Mutating a minibinder against a DUF5615 domain-containing protein

The starting design is a 64-residue minibinder that lays two helices against its target, a DUF5615 domain-containing protein from Nostocales.

Target sequence, possibly one domain of the protein: MSERIRFHLDENVDPAIALGLRRYGIDVTTTNDVKLRTKSDEVQLAFIQETQRVLFTQDTDFLIIASSRLDHPGITYCRKGTRSIGEIIQTLVLIYEVMTPEEMVGHVEFL

Starting binder: MSEEERERIRRALLKLAFASRKAITAELRAKAGREGGKEDMDVFSEIEEIAEIYSALIQEILKL

Folding the sequences together gives this model.
């Protein structure tokens, strides 16, 4: 019984990324989907921890806060303007294909 | 080489690329913690430079 990576996309991430990942059959939540967009960083991080989802964020301040936990479920980060939406989707799909949730624990993957 | 063999090689190379990027990133973050005085933004900038190299490598692996 292998678990597969599930993603959570941070606030203000282009919704096309969630759509692309979902087309690949990947379980994805977004901050808007779970109605966390006005909640504190701590509440958002608790959601990620409870659901064991790998975070995708383009917000460097949130990255710093989230990565301070040694046992976070995994973080993927891409600075705005450095990758196209298609490139981001492709890389997240590759991570999904070759990594396990256990391999992502405590890991920060820079796209 | 058969397509089956090629796919096995591609997957192995992708796994290696992601594993080695993970190890380098972890070492750079740990080094910054030991040295002090480095801001988180400076560390992330260094890691992003490494990520560009790996992104290019991954694109070449996908073409195999």
């Amino acid at each position: 019984m292998s678990e597969r990576i599930r993603f959570h996309l941070d606030e203000n991430v282009d919704p096309a990324i969630a759509l692309g990942l979902r087309r690949y059959g990947i379980d994805v939540t977004t901050t808007n989907d779970v109605k966390l967009r006005t909640k504190s960083d701590e509440v958002q991080l608790a959601f990620i921890q409870e659901t064991q989802r790998v975070l995708f964020t383009q917000d460097t301040d949130f990255l710093i806060i989230a990565s301070s936990r040694l046992d976070h479920p995994g973080i993927t980060y891409c600075r705005k303007g450095t990758r196209s939406i298609g490139e981001i989707i492709q890389t997240l799909v590759l991570i999904y294909e070759v990594m396990t949730p256990e391999e992502m624990v405590g890991h920060v993957e820079f796209l | 080489m058969s397509e089956e063999e090629r796919e096995r090689i591609r997957r192995a190379l992708l796994k290696l690329a992601f594993a080695s990027r993970k190890a380098i990133t972890a070492e750079l973050r740990a080094k910054a913690g030991r040295e002090g005085g480095k801001e988180d933004m400076d560390v992330f900038s260094e890691i992003e430079e490494i990520a560009e190299i790996y992104s290019a490598l991954i694109q070449e692996i996908l073409k195999l």

On helix 1, binder F18 rests against a largely hydrophobic target patch of L94, I95, V98 and M99, while binder R21 pairs with target E109. On helix 2, binder F44 covers target T60, L63 and I64, and binder E48 and E52 form salt bridges with target R79 and R83. Both helices meet target F110.

All structures and outcomes here come from comparing computed models, and none is measured. Each step mutates the current lead, the best design so far, and is judged against it.

Step 1. What does R21K do in helix 1? Result: Predicted binding is greatly improved, and this variant becomes the current lead. Like the arginine, the lysine lies against target E109, forms a salt bridge with it and hydrogen-bonds to the backbone of target F110. These matching contacts do not explain the gain.

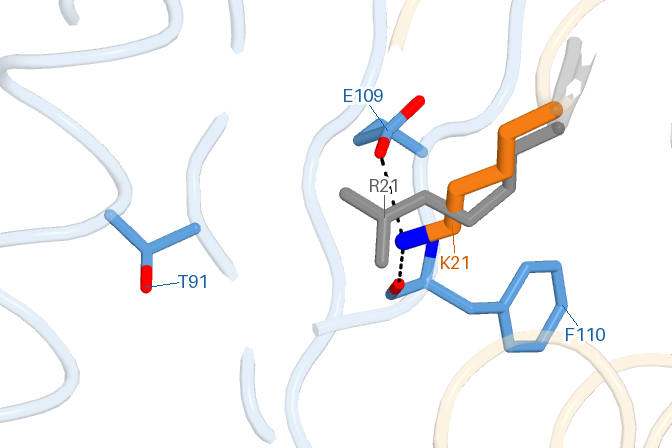
R21K beside target T91, E109 and F110, with the old side chain gray, the new one orange and target residues blue. Here and below, any dashes link polar atoms that lie close in one sampled model; the text follows the consensus of the predictions, so the two can differ.

Step 2. How does R11L in helix 1 fare? Result: Predicted binding is essentially unchanged, so R11 stays. The arginine's salt bridge and backbone hydrogen bond to target E97 give way to a glancing contact with target V98, suggesting that those polar links contribute little.

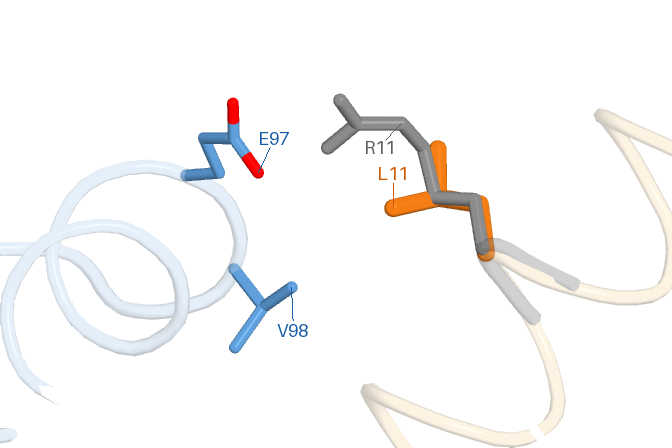
R11L near target E97 and V98.

Step 3. What happens when F18W is combined with L62H? Result: The modelled interaction gets much weaker, and neither is kept. Tryptophan still covers the target's hydrophobic patch and now hydrogen-bonds to target E109, while histidine in helix 2 retains leucine's contact with target L94. Binder Q59 loses its hydrogen bond to target Q90. The larger ring may fit poorly, or histidine may be too polar for its neighbor, but the two effects cannot be separated.

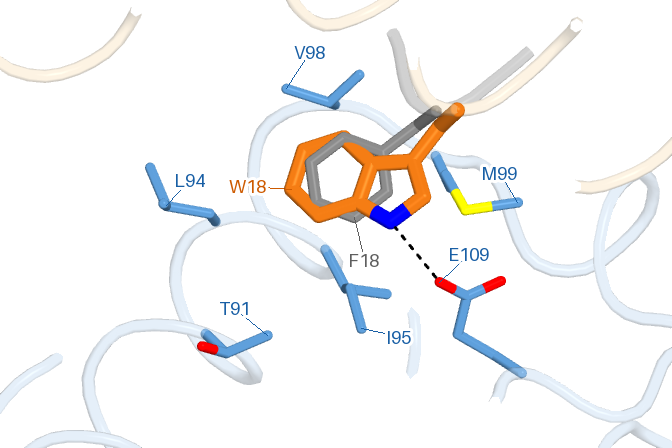
F18W among target T91, L94, I95, V98, M99 and E109.

Step 4. What about L14A with F44I? Result: The pair is predicted to impair binding and is dropped. In helix 1, alanine settles against target L94 and V98, which leucine only grazed. Isoleucine keeps target L63 but loses the ring's contacts with T60, I64 and F110. That lost packing is a plausible cause, although both mutations may contribute.

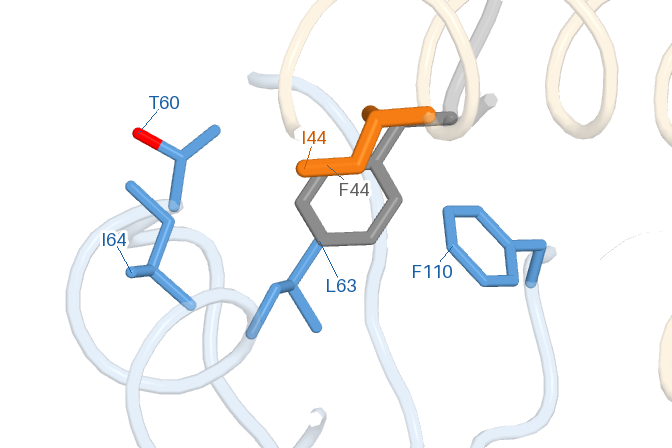
F44I beside target T60, L63, I64 and F110.

Step 5. What is the effect of S45R in helix 2? Result: The variant is predicted to bind about as well as the current lead, which stands. Neither serine nor arginine makes lasting contact with the target, which probably explains the tolerance.

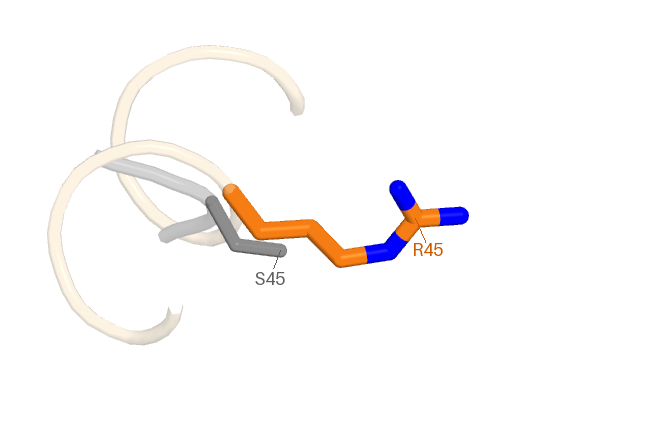
S45R, with no target residue close enough to draw.

Step 6. How do F18Y and K21M behave together? Result: Predicted binding is sharply reduced, and both are discarded. The binder sits differently, with tyrosine hydrogen-bonding to target E109 and no longer reaching target M99. Methionine lies against target L94, giving up lysine's salt bridge to target E109 and hydrogen bond to the F110 backbone. The missing charge, a hydroxyl near a nonpolar patch, or both could be responsible.

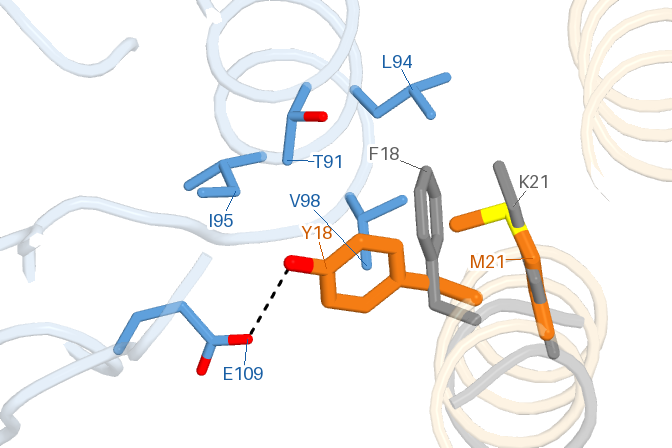
F18Y and K21M near target T91, L94, I95, V98 and E109, with the old binder laid onto the new pose.

Step 7. What follows from A56P and Q59K in helix 2? Result: The modelled interaction holds about level, and the current lead stays. Position 56 has no stable target contact either way, and proline's tendency to disrupt helices shows no net cost in this pair. Lysine replaces a hydrogen bond to target Q90 with a salt bridge to target E87, perhaps offset by repulsion from target R83.

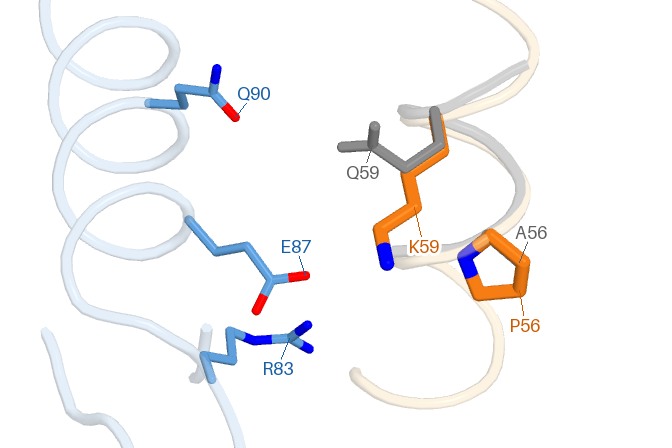
Q59K and A56P, shown with target R83, E87 and Q90.

Step 8. What does F44L do on its own? Result: It is computed to be unfavorable, so F44 remains. Leucine touches target F110 but not T60, L63 or I64, and binder D40 and M41 lose their contacts with that same surface. The broad aromatic ring appears to span an area that leucine cannot.

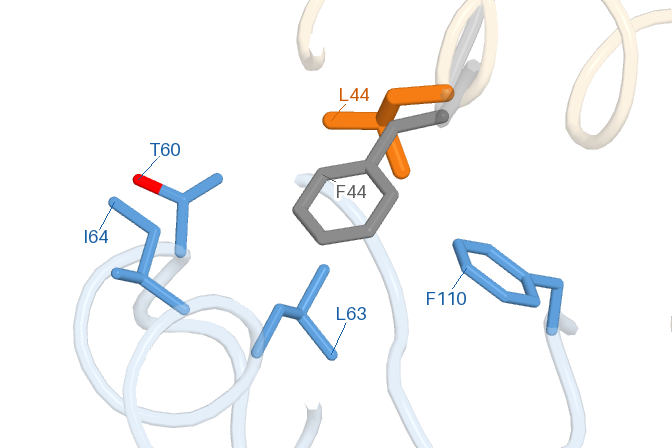
F44L beside target T60, L63, I64 and F110.

Step 9. How does the design respond to I58F in helix 2? Result: Predicted binding hardly moves, and the mutation is left out. Both side chains only brush target L94, so the extra hydrophobic bulk seems to go unused.

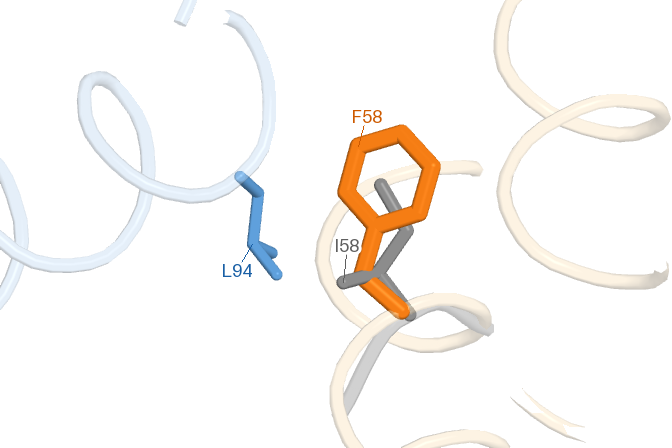
I58F near target L94.

Step 10. What comes of pairing R11F with S55D? Result: The pair is computed to be roughly neutral and is not adopted. Phenylalanine trades arginine's links to target E97 for packing against target V98. In helix 2, aspartate forms a salt bridge with target R83, which serine scarcely reached, but binder E52 loses its own bridge to R83. One charge pair may simply replace another.

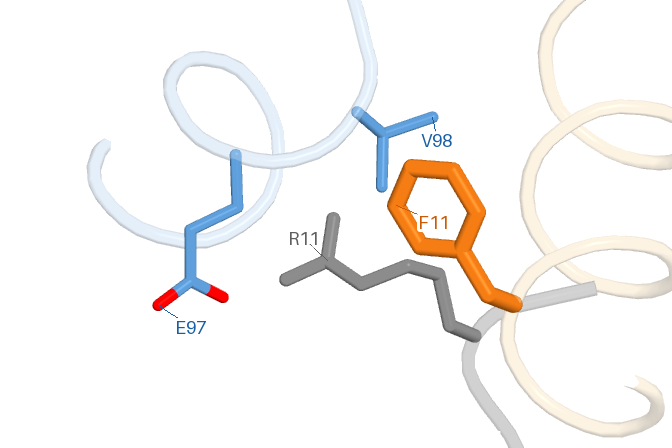
R11F near target E97 and V98.

Step 11. What do R11Y and K15W do in helix 1? Result: Predicted binding stays much the same, as does the choice of current lead. Tyrosine only skims target E97, where arginine made polar bonds. Tryptophan exchanges lysine's contact with target V98 for a hydrogen bond to target E103. This stretch of helix seems to accept quite different side chains.

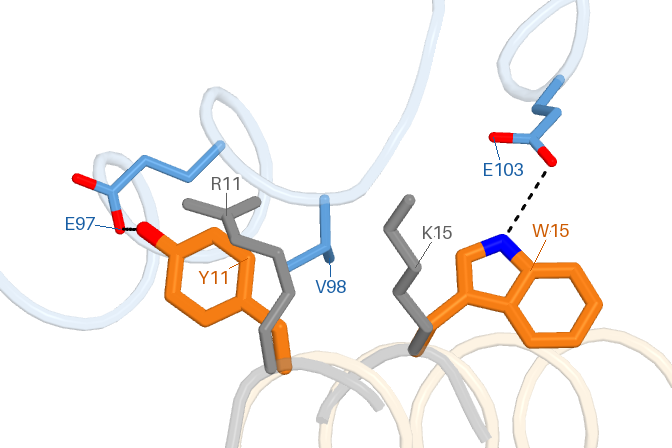
R11Y and K15W beside target E97, V98 and E103.

Step 12. How does I47L in helix 2 compare? Result: The modelled interaction is about as strong as before, and I47 is retained. Both isomers rest against target F110, so either shape apparently supplies the nonpolar contact.

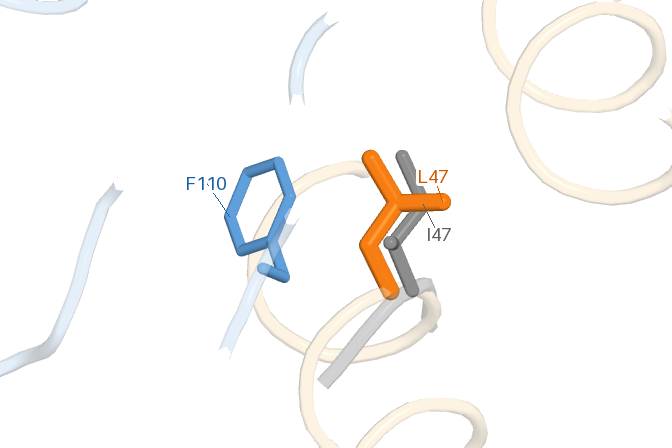
I47L next to target F110.

Step 13. What happens with F18I alone? Result: The variant is predicted to bind far worse and is set aside. Isoleucine keeps target L94, V98 and M99 but loses I95 and E109. Packing around target L94 also shifts, with binder L14 and I58 taking over from L62. A shorter, branched side chain probably cannot fill the space occupied by the flat ring.

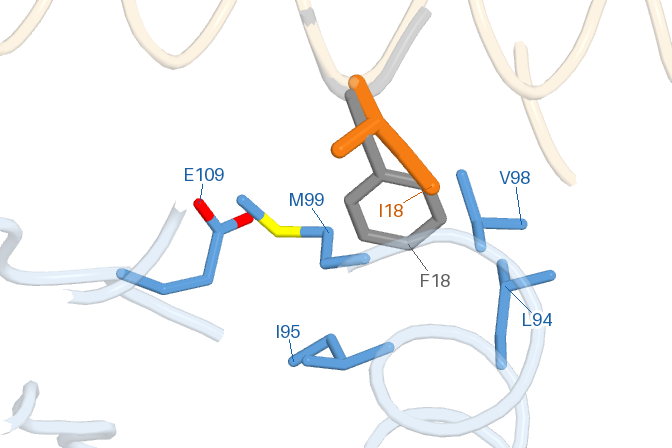
F18I among target L94, I95, V98, M99 and E109.

Step 14. What if R29F accompanies F44I? Result: Predicted binding is about unchanged, and neither carries forward. In helix 1, arginine's backbone hydrogen bonds to target S67 and G106 and its contact with V108 give way to phenylalanine packing against target S67 and F110. Isoleucine loses target I64 but, unlike in step 4, keeps T60 and F110 alongside L63. The new ring may compensate for the one removed, though this pair cannot establish that.

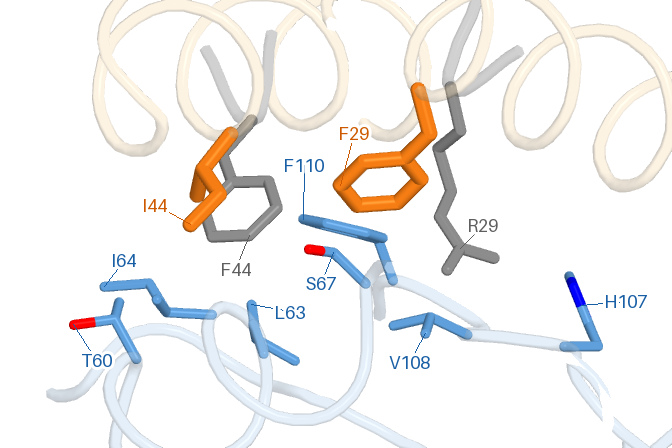
F44I and R29F with target T60, L63, I64, S67, H107, V108 and F110.

Step 15. What is the effect of E48W in helix 2? Result: The modelled interaction gets weaker, so E48 stays. Tryptophan keeps the contact with target F110 and lies against target Y77 and R79, but the salt bridge to R79 is gone. Charge pairing seems to be worth more here than added surface.

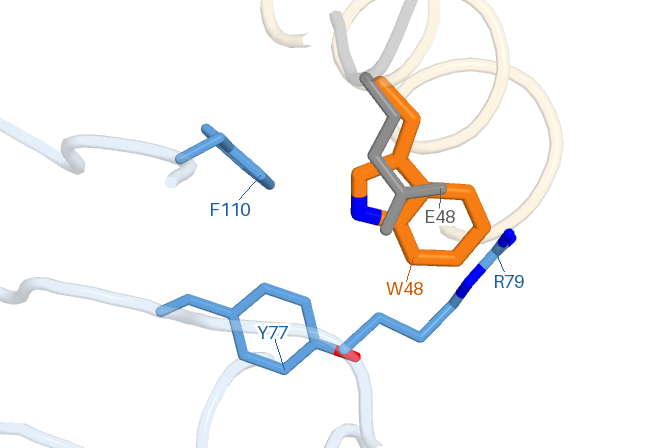
E48W beside target Y77, R79 and F110.

Step 16. How does A51E in helix 2 fare? Result: It is predicted to impair binding severely and is rejected. Alanine sits against target F110, whereas the glutamate variant cannot be placed reliably on the target, leaving its contacts unknown. A likely reason is that a longer, charged side chain does not fit a tight nonpolar spot.

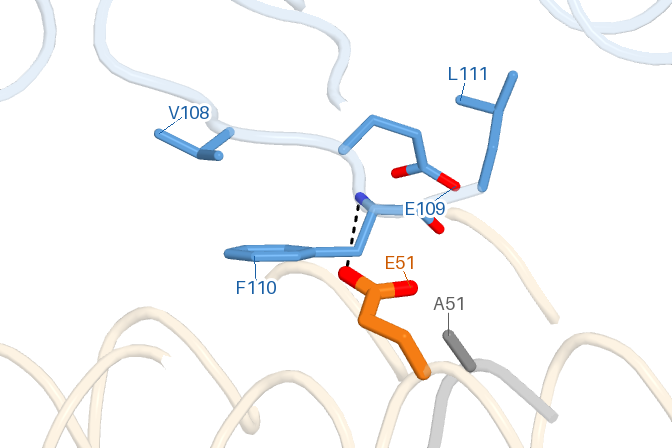
A51E with target V108, E109, F110 and L111.

Step 17. What does S55R do? Result: Predicted binding shows no clear change, and the current lead stands. Serine has only a faint contact with target R83, while arginine lies against it, bringing two positive charges together. Packing and repulsion may cancel, or the position may matter little.

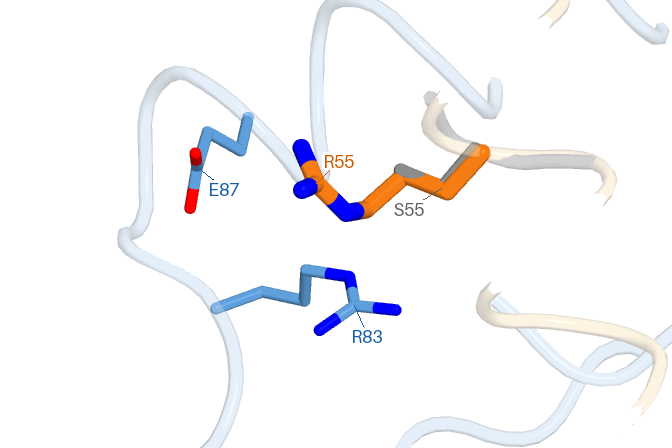
S55R near target R83 and E87.

Step 18. What about E52D in helix 2? Result: The mutation is computed to be about neutral and is not kept. Aspartate preserves glutamate's salt bridge with target R83, suggesting that either length of acid serves.

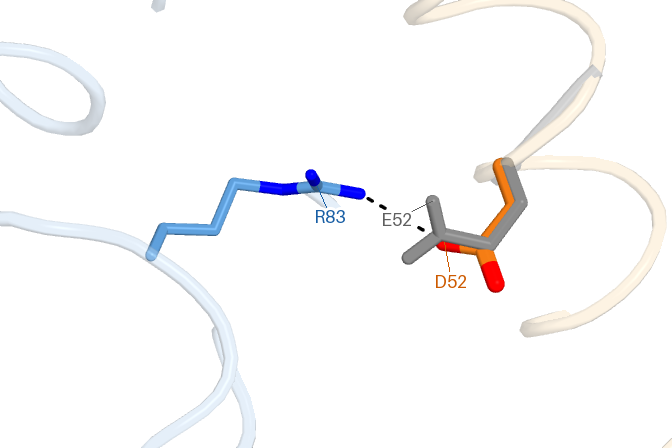
E52D next to target R83.

Step 19. How do R29M and D40Q perform together? Result: They are predicted to improve binding, and both enter the current lead. Methionine gives up arginine's backbone hydrogen bonds, keeps target V108 and packs against target A66, S67 and F110. In helix 2, glutamine swaps aspartate's contact with target I64 for a hydrogen bond to target S67. Nearby, binder M41 shifts from target T60 to I64, and binder F44 from target F110 to S67. Flexible nonpolar packing and the new hydrogen bond may both help, but neither mutation is tested alone.

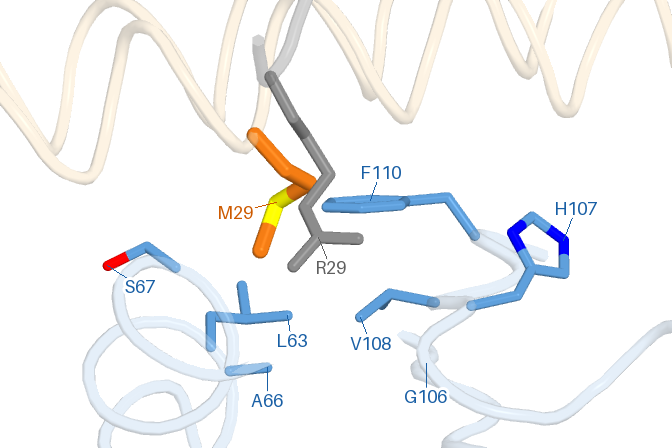
R29M among target L63, A66, S67, G106, H107, V108 and F110.

The best design overall comes from step 19. It carries R21K, R29M and D40Q and is predicted to bind far better than the start, with a confidently modelled interface.

Final binder: MSEEERERIRRALLKLAFASKKAITAELMAKAGREGGKEQMDVFSEIEEIAEIYSALIQEILKL

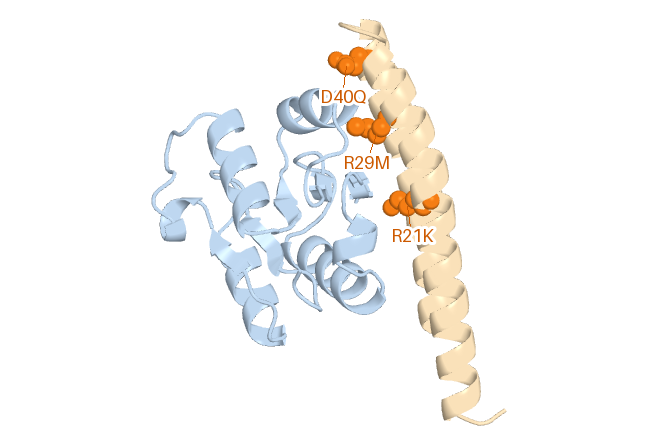
The final complex, with the target pale blue, the binder pale orange and the side chains that differ from the start as orange spheres.

What does this target want from a binder? The predictions favor hydrophobic anchors flanked by matched charges. Phenylalanine is preferred at binder position 18, against target L94, I95, V98 and M99, and at 44, against target L63 and I64. Around target F110, they favor a small alanine at 51 and either isoleucine or leucine at 47. Lysine at 21 suits target E109 much better than arginine does, while acids at 48 and 52 complement target R79 and R83. Methionine at 29 and glutamine at 40 are favored as a pair near target S67. Binder positions 11, 15, 45, 55, 56, 58 and 59 accept the mutations tried, some only in pairs, without a predicted gain.

The predictions argue against replacing F18 or F44 with an aliphatic side chain alone, putting glutamate at 51, or trading the salt bridge at 48 for bulk. Larger or more polar rings at 18 also look risky, although each appears only alongside another mutation.